Antibody Fv variants against an archaeal sirohydrochlorin cobaltochelatase

The target is sirohydrochlorin cobaltochelatase from Archaea, an enzyme that inserts cobalt into a precursor of vitamin B12. The site spans several loops, neighboring helices and a short stretch of strand.

Target sequence: MDDIGILVMGHGSKLPYNKEIVESVAEHLAKKHDVRVQAAYMGMNDPSIDEGLRMLAATGVKKIVAVPIFLAHGVHTLKDIPRILGVTEGKTESITVNGTAIEVSYAGPLGADERIADIAFSRVQEVL

Starting Fv: VH: EVTLKESGPALVKPTQTLTLTCTFSGFISGVLDVAAGWIRQPPGKALEWLANIVNEEDIYYNPSLKNRLTISKDTSKNQVVLTMTNMDPVDTATYYCARNTADGFKVWGQGTMVTVSS VL: DIQMTQSPSSLSASVGDRVTITCLASEDISNELAWYQQKPGKAPKLLIYAASTLYSGVPSRFSGSGSGTDYTLTISSLQPEDFATYYCQQNYDDPLTFGGGTKVEIK

Folding the sequences together gives this model.
């Protein structure tokens, strides 16, 4: 884990809610696994995915794992993000960032998981 | 690092369609990953917002001009394109592209002057 | 549409002067206001966003204040490079709108 940074990627929006969620995920990942984590966004929020890669590389990590904080695959996770990263899902590429070669891997979205169902049921309970 | 440059014709005749291109550079993978907007400024006058594009589903136009404007991204060329129909001498202005964020327009191109004249 | 009324439209000042420029929104914009500096023949540059936050690399003599509908840009000690036109812009609601500008000239 000392050599690995995690880039958590959000859609972003004009409103703060997506940014706040993705930053919270980044904070929890960093604390729980003692790993460098950087949030980054498509579109209107800072940092961009490009900027987030540069920020992580500057910390001295040798590998970056980019994970989309999306429920499911869509145009962004299948087309846009792979193009931005230069890396296909499940693959690893060596990319030069800030003059340093860094391995970048692209992970899949959250997908189907019982933990998401548990969260959804908690939301049901809040309005009963 | 990320820079923007506008390109397009300097002179357009009334009723013609203007096409302006904003080319982004400086990305690691060479692929456009930011939101963009277009703003114009008539000589000696204030700035006027025209359009923003985040992606193909998130496009915003100035309502006073929306029937004349089309904005698109061409991610294969790292370009944002603005098309404005039915040009009139009052549309004479410097046209800027800029990186659009929730906080404002952070990085601007140098601008391109467009004159609409017979 | 949210109208931005900027005042004064122009002013003359000397190096070292304190300059204030005001921007009035036609409705509450919840501090979603940006300030830009523009020199002749150049693109605008972002100075301040979110009403009071200095953009990276902007000298500390620039400051923003205000809330609701009333906002102010202050230059605490005017420098030769500060002679320019200043624009406010609300980023709260579409259409995004700019103030009419304030031209700051050397006295």
């Amino acid at each position: 884990m000392d050599d690995i940074g995690i880039l958590v990627m959000g859609h972003g929006s004009k409103l703060p809610y997506n940014k706040e969620i993705v930053e919270s995920v980044a904070e929890h990942l960093a604390k729980k696994h003692d790993v460098r984590v950087q949030a980054a966004y498509m579109g209107m929020n800072d940092p961009s995915i490009d900027e987030g890669l540069r920020m992580l590389a500057a910390t001295g990590v040798k590998k970056i794992v980019a994970v989309p904080i999306f429920l499911a695959h869509g145009v962004h996770t299948l087309k846009d993000i792979p193009r931005i990263l230069g890396v296909t899902e499940g693959k690893t590429e060596s990319i030069t960032v800030n003059g340093t070669a860094i391995e970048v891997s692209y992970a899949g979205p959250l997908g189907a998981d019982e933990r998401i169902a548990d969260i959804a049921f908690s939301r049901v309970q809040e309005v009963l | 690092e990320v820079t923007l440059k506008e390109s397009g014709p300097a002179l357009v005749k009334p009723t013609q369609t203007l096409t302006l291109t904003c080319t982004f550079s400086g990305f690691i993978s060479g692929v456009l990953d930011v939101a963009a907007g277009w703003i114009r400024q008539p000589p000696g006058k204030a700035l006027e917002w025209l359009a923003n594009i985040v992606n193909e589903e998130d496009i915003y136009y100035n309502p006073s001009l929306k029937n004349r404007l089309t904005i698109s991204k061409d991610t294969s060329k790292n370009q944002v394109v603005l098309t404005m129909t039915n040009m009139d001498p009052v549309d004479t202005a410097t046209y800027y592209c800029a990186r659009n964020t929730a906080d404002g327009f952070k990085v601007w191109g140098q601008g391109t002057m467009v004159t609409v004249s017979s | 549409d949210i109208q931005m009324t900027q005042s004064p439209s122009s002013l003359s000042a000397s190096v070292g002067d304190r300059v204030t420029i005001t921007c009035l929104a036609s409705e509450d914009i919840s501090n979603e206001l940006a300030w830009y500096q523009q020199k002749p023949g150049k693109a605008p540059k972002l100075l301040i966003y979110a009403a009071s936050t200095l953009y990276s690399g902007v000298p500390s003599r620039f400051s923003g204040s205000g809330s609701g509908t009333d906002y102010t840009l202050t230059i605490s000690s005017l420098q030769p490079e500060d002679f320019a036109t200043y624009y406010c812009q609300q980023n709260y609601d579409d259409p995004l709108t700019f103030g009419g500008g304030t031209k700051v000239e050397i006295k």

Every structure and binding outcome described here is computed rather than measured. Binder residues are labeled VH or VL, and residues without a chain label belong to the target. Numbering is sequential along each chain and follows no antibody scheme. Each step mutates the template, the best design so far, and is compared with it.

Step 1. VH S29R + A102D alters CDR-H1 and CDR-H3. VH S29 hydrogen-bonds to the backbone of R83 and I84, while VH A102 shares a backbone hydrogen bond with M44. The pair is predicted to be tolerated, without gain, and the template stands. VH R29 lies against I84, L85 and I95 and bonds to the L85 backbone; VH D102 keeps the M44 bond and adds one to N45. Both positions still engage the target's main chain, which may explain the tolerance.

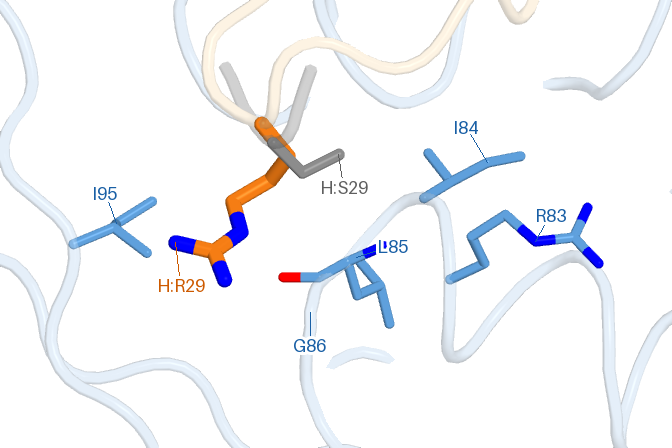
VH S29R beside target R83, I84, L85 and I95, with the old side chain gray, the new one orange and target residues blue. In every panel, a dashed line is a polar contact in that particular model; the text counts only contacts that most of the models share.

Step 2. VH N100S + K106D changes two CDR-H3 residues. VH N100 only grazes G43 and M44, whereas VH K106 forms a salt bridge with D46. The result is computed to be strongly unfavorable and is discarded. No reliable pose emerges. Repulsion between the new aspartate and D46 is a plausible cause, although the two mutations are not separated.

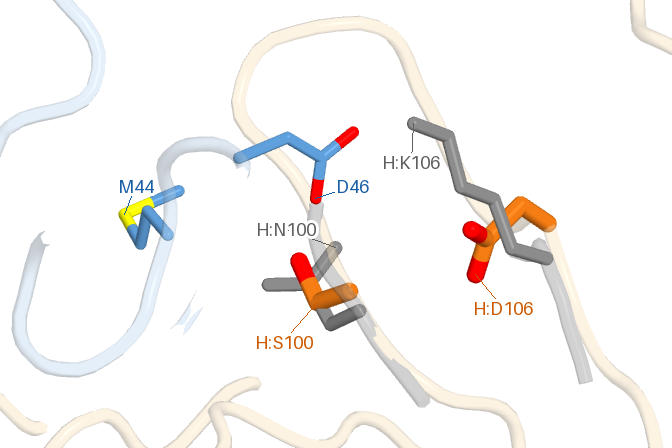
VH N100S + K106D with target M44 and D46.

Step 3. VH N55D + VL Y55H replaces residues in CDR-H2 and CDR-L2, neither of which contacts the target consistently. Predicted binding is essentially unchanged, and the template is retained. VH D55 brushes H76, and VL H55 remains unengaged. Target K14 trades its salt bridge with VL D94 for a hydrogen bond to the VL N91 backbone, perhaps an even exchange.

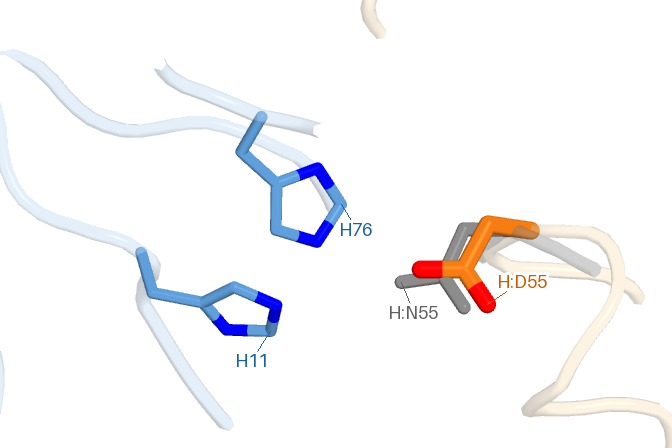
VH N55D with target H11 and H76.

Step 4. VH I28V + D33V places two valines in CDR-H1. VH I28 rests against D50, L53, R54 and V97, and VH D33 touches I84 and bonds to the D50 backbone. The combination is computed to be neutral and is not carried forward. VH V28 retains only D50, including a backbone hydrogen bond, while VH V33 contacts S48 and I84 and bonds to G43, backbone to backbone. Gains at one position may offset lost packing at the other.

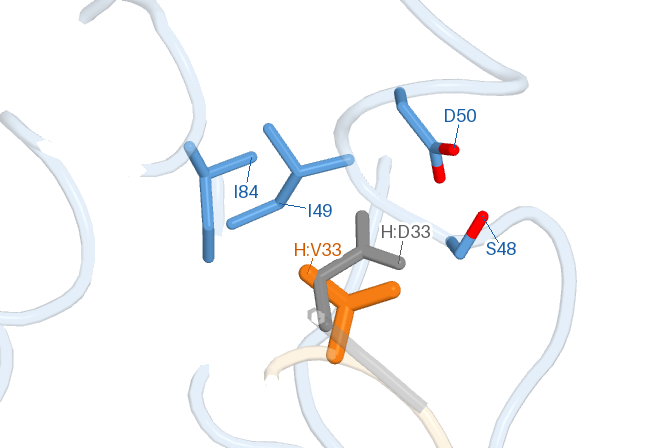
VH D33V with target S48, I49, D50 and I84.

Step 5. VH S29N exchanges the serine that bonds to the backbone of R83 and I84 for an amide. This variant is predicted to bind more tightly and becomes the template. VH N29 bonds to the backbone of I84 and L85, at the end of a helix. Such helix ends expose carbonyl oxygens, and asparagine probably reaches them with better geometry than the shorter serine.

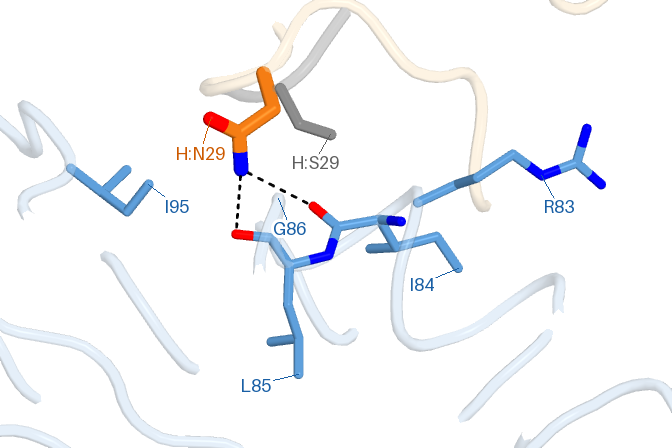
VH S29N with target R83, I84, L85 and G86.

Step 6. VH D33Q + A35Q lengthens two CDR-H1 side chains. VH D33 contacts I84 and the D50 backbone, and VH A35 sits just within reach of G43 and M44. The pair is predicted to be damaging and is dropped. VH Q33 adds a hydrogen bond to D50, and VH Q35 presses against G43 and M44. These added contacts do not explain the loss, though confining two flexible polar side chains may be costly.

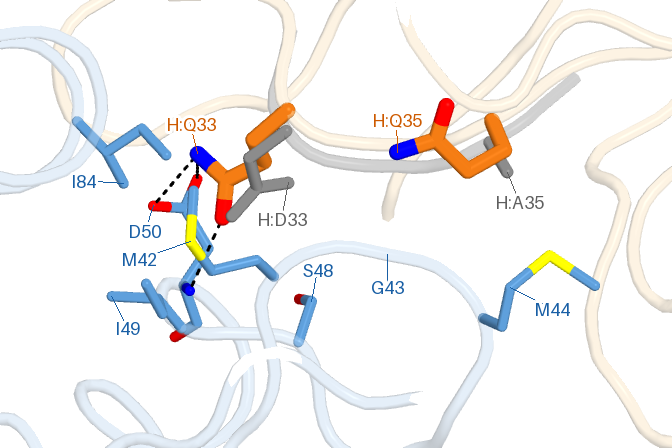
VH D33Q + A35Q with target G43, M44, D50 and I84.

Step 7. VH N55D is made alone, replacing an asparagine with no persistent target contact. It is predicted to be tolerated, leaving the template as it is. The aspartate again only skims H76, suggesting that this position is too peripheral for its charge to matter much.

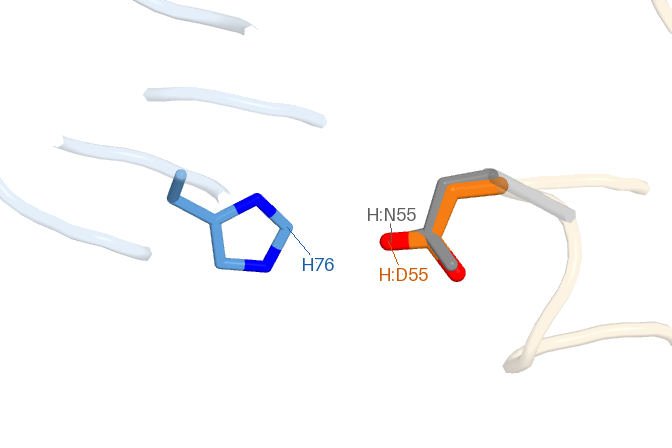
VH N55D with target H76.

Step 8. VL Y92F removes the hydroxyl from a CDR-L3 tyrosine in marginal contact with K14. Computed binding stays about level, and the mutation is not adopted. Phenylalanine meets K14 just as lightly, so the hydroxyl appears to contribute little.

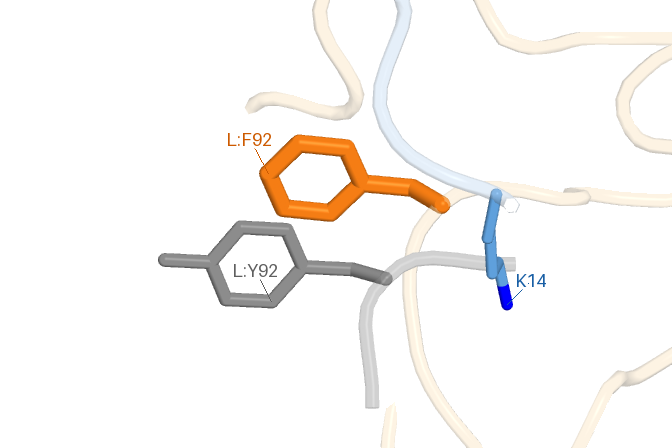
VL Y92F with target K14.

Step 9. VH T101I replaces a CDR-H3 threonine that lightly touches M44 and D46. The predicted effect is negligible, and the template stands. VH I101 settles against M44, VH K106 gains a salt bridge with E51, and VH D103 no longer lies near the like-charged D46. Why these apparently helpful changes bring no gain is unclear.

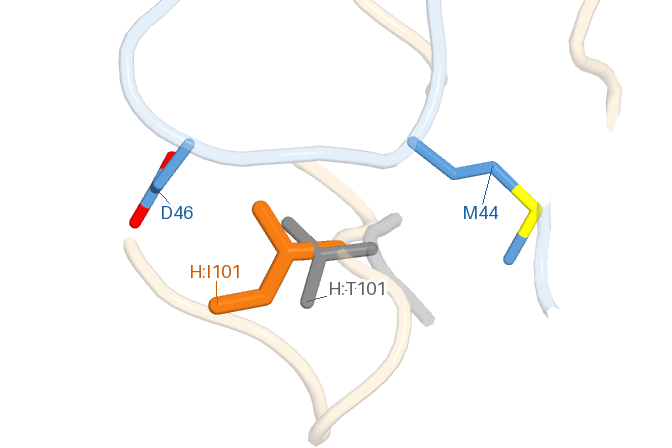
VH T101I with target M44 and D46.

Step 10. VH F27S + D58E alters CDR-H1 and CDR-H2. The ring of VH F27 lies against D50, while VH D58 has no stable partner on the target. The pair is computed to be favorable, and both mutations enter the template. VH S27 grazes D50 and R54, and VH E58 just reaches H11. VH L32 now contacts D50, but the bond from VH D33 to D50 and the bridge from VH R99 to E51 are lost. Removing a bulky ring from beside a carboxylate may help CDR-H1 settle, although neither mutation can be credited alone.

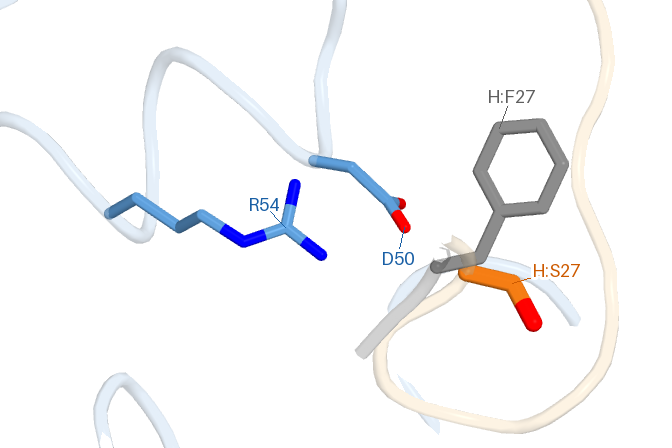
VH F27S with target D50 and R54.

Step 11. VH N29D converts to an acid the amide that bonds to the I84 and L85 backbone and rests on L85 and G86. The variant is predicted to bind far more weakly and is rejected. VH D29 holds no lasting contact, and the backbone bonds from VH G26 to R54 and VH I28 to D50 disappear. Unlike serine, arginine and asparagine, aspartate has no side-chain hydrogen to donate. Its charge is probably repelled by the carbonyls at the helix end, loosening the adjoining loop.

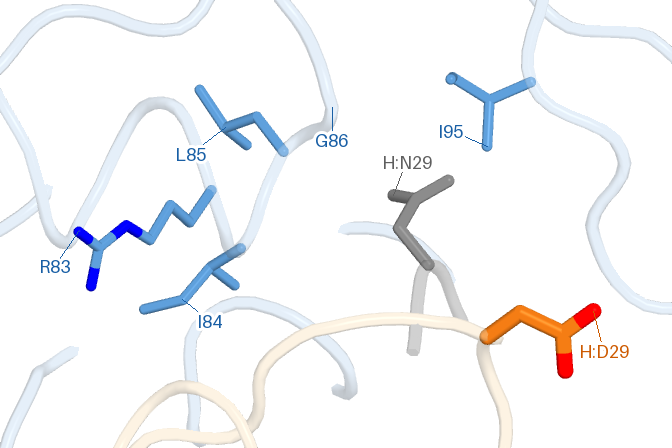
VH N29D with target R83, I84, L85 and G86.

Step 12. VH A35I + R99E enlarges the alanine lying against G43 and reverses the charge of a CDR-H3 arginine paired with D46. The combination is predicted to be severely damaging and is set aside. The Fv cannot be placed with confidence. Repulsion from D46, crowding at G43, or both could be responsible.

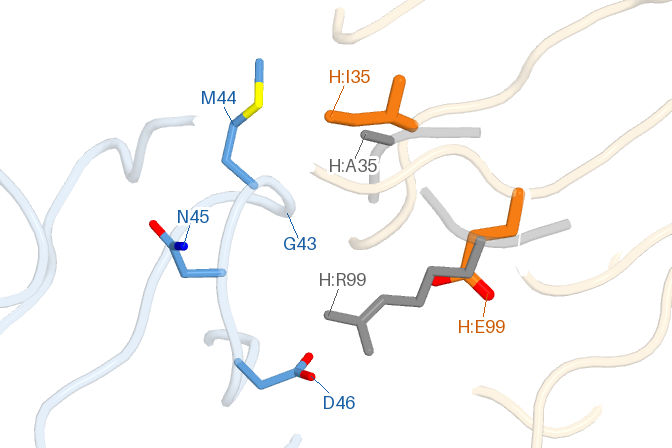
VH A35I + R99E with target G43, M44, N45 and D46.

Step 13. VH K106R substitutes another basic residue for the lysine that bridges to D46. The change is computed to be unfavorable, so lysine stays. VH R106 keeps the bridge and lies against D46, and VH R99 regains its bridge to E51. The contacts offer no clear explanation; the broader guanidinium group may simply fit less well.

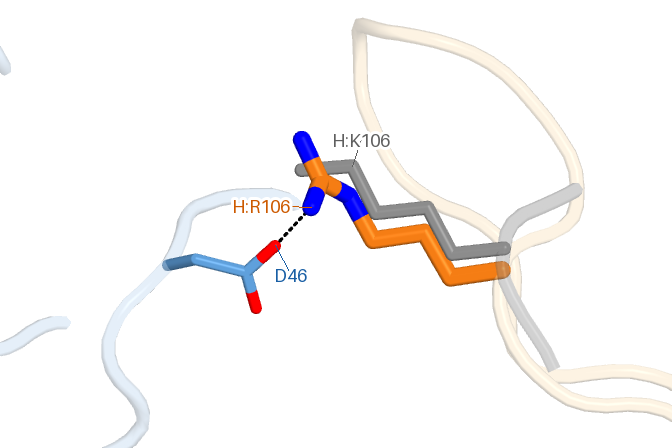
VH K106R with target D46.

Step 14. VH S27E + A102L replaces a serine at the fringe of D50 and R54 and an alanine that touches K14 and bonds to the M44 backbone. This design is predicted to bind more weakly and is not kept. VH L102 adds packing with M44, but VH E27 sits close to the like-charged D50. The pose shifts, and VH I28 loses its hold on D50 and L53. Repulsion at D50 may drive the shift, though the leucine's bulk could also contribute.

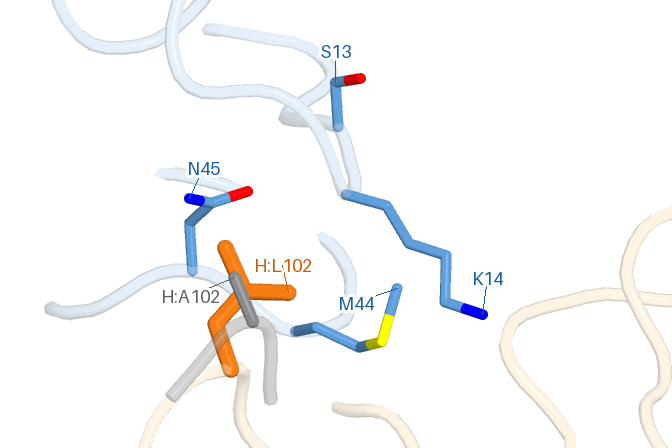
VH A102L with target S13, K14, M44 and N45.

The best design overall is the template from step 10, carrying VH F27S + S29N + D58E. It is predicted to bind far more tightly than the starting Fv, and its interface is modelled with moderate confidence.

Final Fv: VH: EVTLKESGPALVKPTQTLTLTCTFSGSINGVLDVAAGWIRQPPGKALEWLANIVNEEEIYYNPSLKNRLTISKDTSKNQVVLTMTNMDPVDTATYYCARNTADGFKVWGQGTMVTVSS VL: DIQMTQSPSSLSASVGDRVTITCLASEDISNELAWYQQKPGKAPKLLIYAASTLYSGVPSRFSGSGSGTDYTLTISSLQPEDFATYYCQQNYDDPLTFGGGTKVEIK

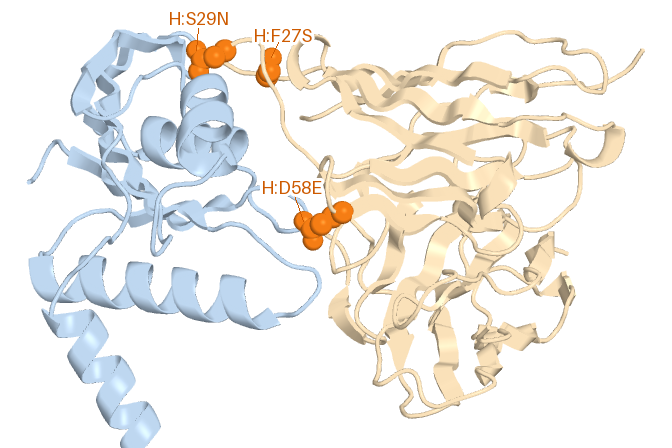
The final complex, with the target pale blue, the binder pale orange and the side chains of VH F27S + S29N + D58E as orange spheres.

The predictions favor an interface carried mainly by CDR-H1 and CDR-H3. VH position 29 needs a hydrogen-bond donor for the backbone around I84 and L85, with asparagine the best of those tried. VH I28 and VH V31 supply nonpolar packing against the helices, although valine at VH position 28 is tolerated alongside VH D33V. A small, neutral residue at VH position 27 appears to suit D50, on the evidence of paired mutations only. In CDR-H3, the favored arrangement has VH R99 and VH K106 facing D46, with lysine preferred to arginine at the latter position, and the backbone of VH position 102 bonded to M44. The conservative changes tried at VH position 55 and VL position 92 matter little.

The predictions most clearly disfavor aspartate at VH position 29. Paired mutations also argue, less conclusively, against acidic residues at VH positions 27, 99 and 106, which face the target's own carboxylates, and against larger side chains at VH position 35.